Mutations in an antibody Fv against GTP pyrophosphokinase

Target, GTP pyrophosphokinase from the Terrabacteria group: MIYTTLTKEALKIAYEAHKEQLDKSGLPYIFHPFYLASKMKGEYSICVALLHGVVEDSNYTINDLIGAGFLLEVIEAIRMLIYSKDSLYFDYIKEIKNNMLAAIVKIEDLKHNSDLTRLNQITIRG

Starting Fv, with heavy (H:) and light (L:) chains each numbered sequentially: VH: QVQLVESGGGVVQPGRSLRLSCASSGFTLSSYEMHWVRQPPGKGLEWVAFIRYDGDKKYYSDSVKGRFTISRDNSKNTVYLQMNSLRAEDTALYYCARDTIDKSGYVYFDYWGQGTLVTVSS VL: EIVLTQSPSSLSASVQDRVTITCRASQVISKNLAWFQQKPGKAPKLLIYAASTLQSGVPSRFRGSGSGTDFTLTISSLQPEDFATYYCQQTLKFPFTFGGGTKVDIK

In silico complex, binder last:
Amino acid sequence: MIYTTLTKEALKIAYEAHKEQLDKSGLPYIFHPFYLASKMKGEYSICVALLHGVVEDSNYTINDLIGAGFLLEVIEAIRMLIYSKDSLYFDYIKEIKNNMLAAIVKIEDLKHNSDLTRLNQITIRG
Amino acid sequence: QVQLVESGGGVVQPGRSLRLSCASSGFTLSSYEMHWVRQPPGKGLEWVAFIRYDGDKKYYSDSVKGRFTISRDNSKNTVYLQMNSLRAEDTALYYCARDTIDKSGYVYFDYWGQGTLVTVSS
Amino acid sequence: EIVLTQSPSSLSASVQDRVTITCRASQVISKNLAWFQQKPGKAPKLLIYAASTLQSGVPSRFRGSGSGTDFTLTISSLQPEDFATYYCQQTLKFPFTFGGGTKVDIK
């Protein structure tokens, strides 16, 4: 993961926002944005990966991200990932496809959420 | 009916302090982020300060950093601006404004008070 | 900080004229732009947000357009109540800066 002033700030925000949260499997939720960030190749996509759940799942707001100095491309991608969810599923997917940062983060988000090692419903069969 | 009413303005000498209040009604203040914006007489609008809905995050324009402090008391439906070390260039009509976010996540100021005048002169 | 340059700084127009005001940002702000109307002695009133979305209760003769750096407020048929000063505001980055204003006077 590339360490810049912005990715370091995104790391701090993501940690503060998620440090006491658990995922559906009972693991620390913070592993999710960190895992997504580890799959990203650029500064902007790392920031979007780290921050994608911050507004939705904590007391942080879009104005906090504005105040922290994140650039237009990061803010737009986060806005799309968070606020487009209120639309019908087809409309949500169409909106995300029109933003490359949002799309690459969403793809990795979907992959991580479907990872069998994180699902409690895996059945052992002889 | 959403209403914002500023008070606490007046005439003061340079270097002195004032505390402005913005009383809100007609909405749940603790659900909204709030701003102060000022307008020197005969001039344009200048953003001054921001406070998050819970009071835990604040941002300021460079012209007021270190001198002004925004705060809120959600139980009293009031936002404050403590203005210290006042200068002649702080002379302005001070507005509070309500921040809201639309379905697509865009920020806008939908309601403003009528302002309270601060005059800093010898 | 992001500088917004409005033009013209003032204009004179007659009732029913089409009026166009421009706002140019010093960097790309996408649709993070609002337009306000201010009459003497009154607080600013929101007209348009997200560059082109008309605020509830605002007459449809007001239209916002643009994305990126160049934005326009158009009043399609000027009415007597539209003589005011108009401001653009960017909402991408603190400080949320305003344009210098455009005063619309009766001709």

Every structure here, and every gain, loss or lack of change in binding, is a computational estimate rather than a measurement.

Mutant 1. The binder receives H:Y59R, and the predicted outcome for binding is a decline. In the starting design, H:Y59 in CDR-H2 lies against target G67. With arginine, the model cannot place the binder reliably, so there are no new contacts to read. Glycine leaves an exposed patch on its helix, which probably suits a flat ring better than a flexible, charged chain. The starting design remains the running best.

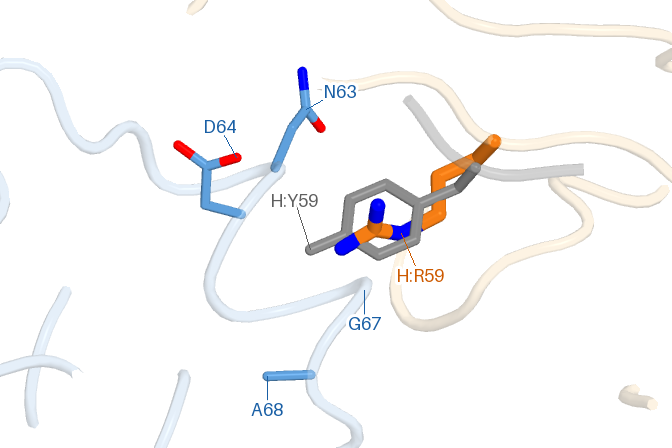
H:Y59R near target N63, D64, G67 and A68, with the old side chain gray, the new one orange and target residues blue. Here and below, any dashes link polar atoms that lie close in one sampled model; the text goes by what most predictions agree on, which may be fewer bonds.

Mutant 2. H:I101V keeps this binder's predicted affinity about the same. The CDR-H3 isoleucine rests against target I62 and Y83, while valine, one carbon smaller, reaches only I62. Contact with Y83 from this position therefore seems dispensable. The running best keeps isoleucine.

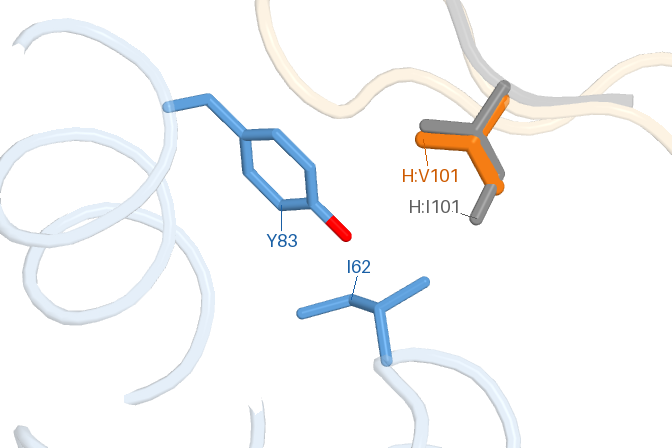
H:I101V with target I62 and Y83.

Mutant 3. As a result of H:K57I, computed affinity drops sharply. H:K57 in CDR-H2 only grazes target D64, and the mutant has no dependable binding pose. So slight a contact does not explain so large a loss. Lysine may offer useful positive charge near the acidic D64, or the branched isoleucine may disturb the loop. Lysine stays.

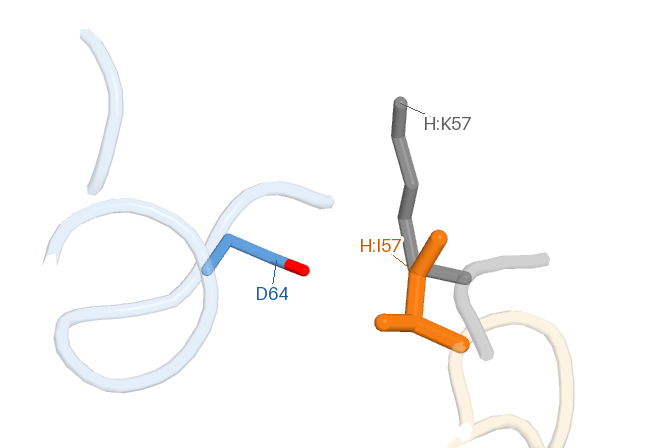
H:K57I with target D64.

Mutant 4. Predicted affinity for H:Y106N is essentially unaltered. H:Y106 in CDR-H3 hydrogen-bonds to target E76 and leans on R79, whereas asparagine makes no lasting contact. L:N32 also bonds to both target residues in the running best, which may explain why the loss is tolerated. The mutation is not carried forward.

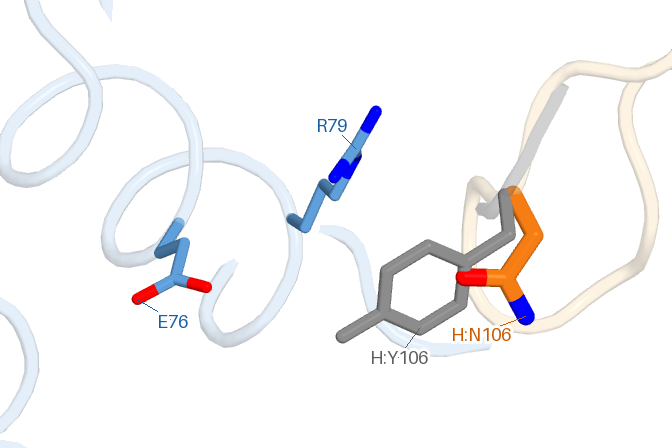
H:Y106N with target E76 and R79.

Mutant 5. The change H:D54S is made, and modelled binding improves. The CDR-H2 aspartate hydrogen-bonds to N59 in a target loop, while serine has no persistent partner on the target. Losing a bond does not account for a gain. One possibility is that removing a negative charge eases the approach to a surface that carries target D64. This mutant becomes the running best.

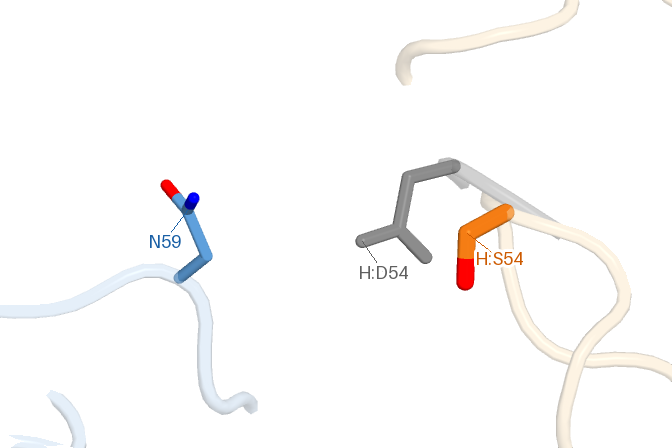
H:D54S with target N59.

Mutant 6. H:E33Q/H:F50L greatly lowers the binder's predicted affinity. In the running best, H:E33 in CDR-H1 hydrogen-bonds to target T61 and N63 and presses against T61, although it sits near the like charge of D64. H:F50 in CDR-H2 rests on N63. The double mutant cannot be placed with confidence. Losing a carboxylate and an aromatic ring may undo the fit around N63, but neither mutation can be blamed alone. Both are dropped.

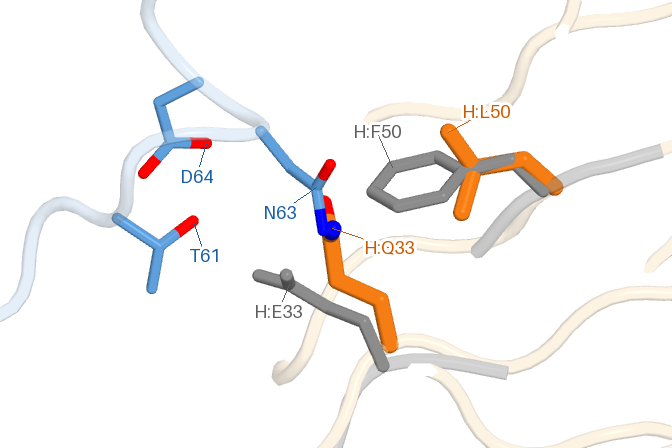
H:E33Q/H:F50L laid onto the earlier design's pose, with target T61, N63 and D64.

Mutant 7. With L:F96Y, expected affinity decreases. The CDR-L3 phenylalanine contacts target I66. Tyrosine keeps that contact and adds a hydrogen bond to N63, so the contacts alone do not explain the decline. Burying the hydroxyl may cost more than the bond returns, since N63 already has partners in H:E33 and H:D99. Phenylalanine stays.

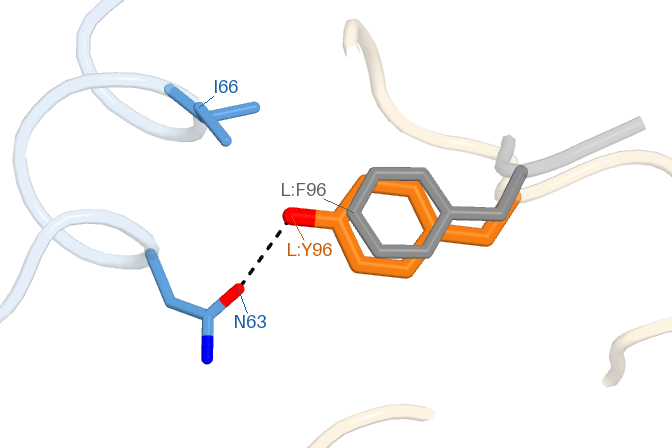
L:F96Y with target N63 and I66.

Mutant 8. Computed affinity for L:L92S is improved. Leucine at this CDR-L3 position sits against target L72, while serine only brushes I66 and L72. The reduced contact offers no clear reason for the gain, though serine may suit the loop's conformation better than leucine does. L:L92S joins H:D54S in the running best.

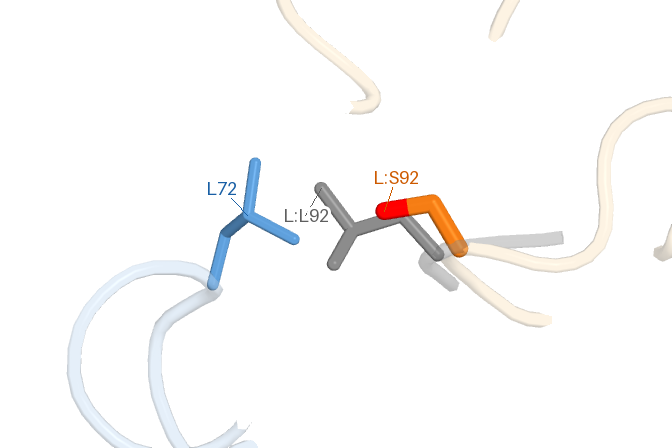
L:L92S with target L72.

Mutant 9. The binder receives H:Y59H, and predicted binding shows no real change. Histidine covers target G67 as tyrosine does. Set beside the decline with arginine, this suggests that a flat ring matters more here than the tyrosine hydroxyl. The running best keeps tyrosine.

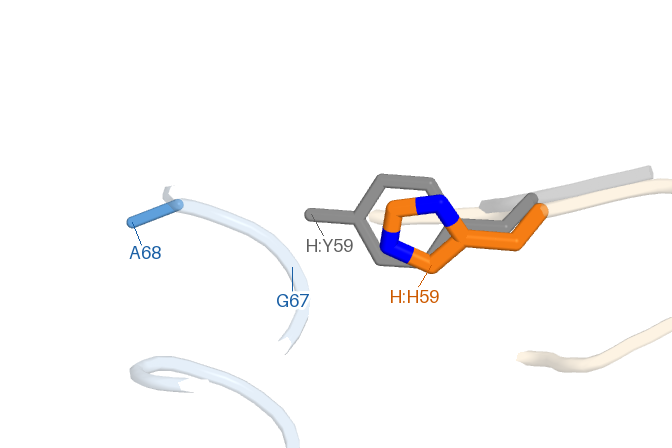
H:Y59H with target G67 and A68.

Mutant 10. H:K103F/H:S104N cuts modelled affinity by a large margin. In CDR-H3, H:K103 lightly touches target I82 and D86, and H:S104 fits against Y83. After mutation, phenylalanine only skims Y83 and D86, and asparagine only skims R79 and Y83. Elsewhere, H:R52 gains a hydrogen bond to the backbone of target N59, which does not compensate. Looser packing at Y83 or the loss of positive charge near D86 could be responsible, but the pair does not separate them. Neither mutation is kept.

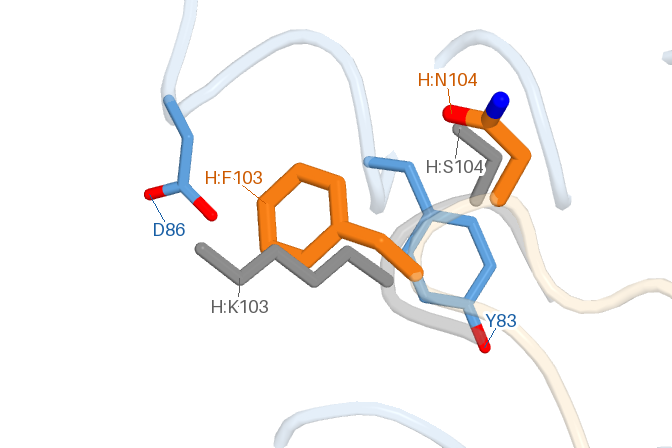
H:K103F/H:S104N with target Y83 and D86.

Mutant 11. As a result of L:S92G, predicted affinity falls. Serine's faint contacts with target I66 and L72 shrink to a faint contact with I66, and nearby L:F96 loses its packing against I66. Glycine may make CDR-L3 too flexible to hold that ring in place. Serine stays.

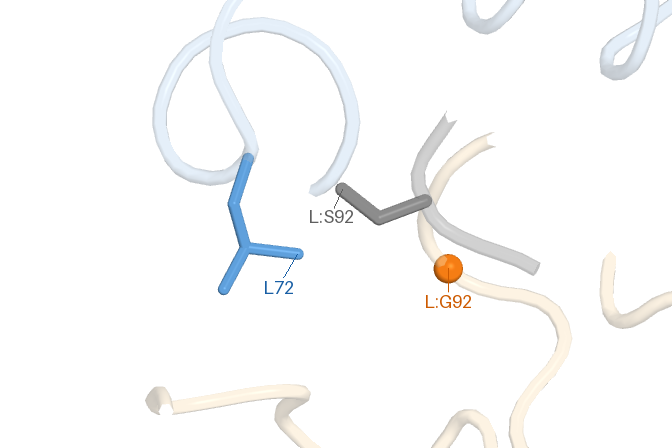
L:S92G with target L72.

Mutant 12. Expected affinity for H:E33D/H:T100S is improved. The shorter H:D33 keeps the hydrogen bond to target N63, gives up T61 and no longer sits close to D64. Neither threonine nor serine at H:100 in CDR-H3 makes steady contact. H:Y53 also loses its packing against T61, and L:F94 against N63. Reduced charge repulsion is a plausible cause of the gain, but an indirect effect of H:T100S cannot be excluded. Both mutations enter the running best.

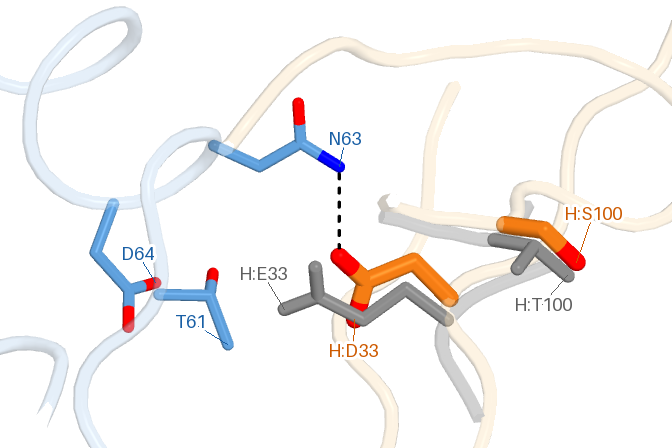
H:E33D/H:T100S with target T61, N63 and D64.

Mutant 13. The change L:S92F is made, and computed binding stays about level. Where serine scarcely reaches target I66 and L72, phenylalanine settles against L71 and L72. However, L:N32 loses its hydrogen bond to target E76, and the two effects may cancel. Size alone evidently does not decide this position. The running best keeps serine.

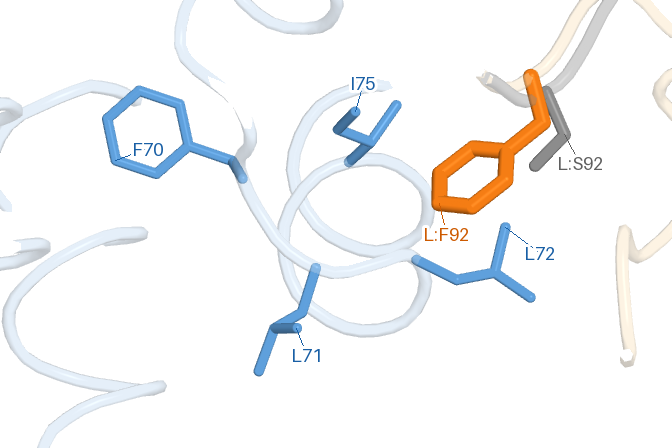
L:S92F with target F70, L71, L72 and I75.

Mutant 14. H:D99I lowers this binder's predicted affinity severely. The CDR-H3 aspartate hydrogen-bonds to target N63, and with isoleucine no trustworthy pose emerges. A hydrocarbon side chain cannot accept that bond, so the mutation probably removes an important polar anchor, though it could also reshape the loop. Aspartate stays.

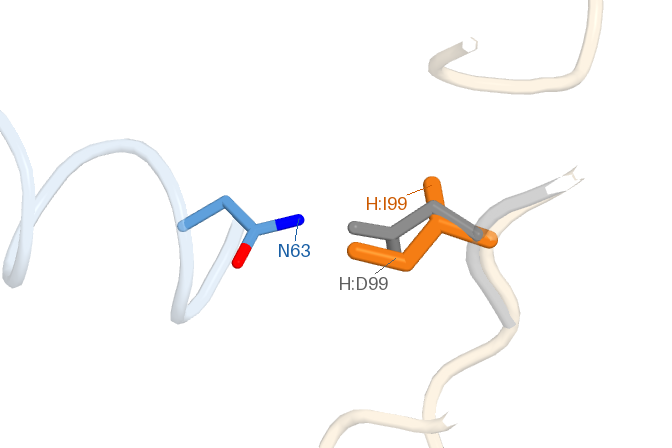
H:D99I laid onto the earlier design's pose, with target N63.

The overall best is mutant 12, which carries H:E33D/H:D54S/H:T100S/L:L92S. It is predicted to bind far better than the starting design, and its interface is modelled with confidence.

Final Fv: VH: QVQLVESGGGVVQPGRSLRLSCASSGFTLSSYDMHWVRQPPGKGLEWVAFIRYSGDKKYYSDSVKGRFTISRDNSKNTVYLQMNSLRAEDTALYYCARDSIDKSGYVYFDYWGQGTLVTVSS VL: EIVLTQSPSSLSASVQDRVTITCRASQVISKNLAWFQQKPGKAPKLLIYAASTLQSGVPSRFRGSGSGTDFTLTISSLQPEDFATYYCQQTSKFPFTFGGGTKVDIK

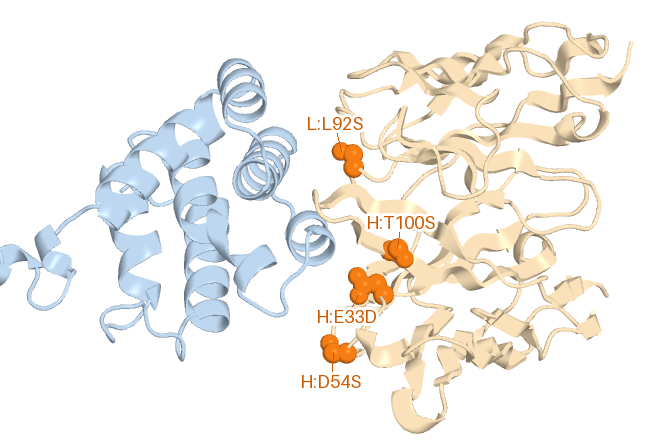
The whole final complex, with the target pale blue, the binder pale orange and the side chains that differ from the start as orange spheres.

The predictions favor a binder that surrounds target N63 with hydrogen-bond acceptors and a ring, here H:D33, H:D99 and H:F50. Beside them, H:R52 forms a salt bridge with target D64, and H:Y53 bonds to the backbone of N59. The results are consistent with keeping the acids that bond to N63, retaining lysine at H:57 and using neutral serine at H:54.

Target I66 and G67 appear to suit aromatic side chains: phenylalanine at L:94 and L:96, and tyrosine or histidine at H:59. Further along, L:V28 and L:S30 cover target L72. Polar L:S30 and L:N32 bond to E76, while L:N32 and the H:G105 backbone bond to R79. Valine is tolerated at H:101 and asparagine at H:106, and serine or phenylalanine serves at L:92.

The predictions disfavor isoleucine at H:57 or H:99, arginine at H:59, tyrosine at L:96, glycine or leucine at L:92, and the pairs H:E33Q/H:F50L and H:K103F/H:S104N. An added hydrogen bond is not by itself a sign of better predicted binding to this target.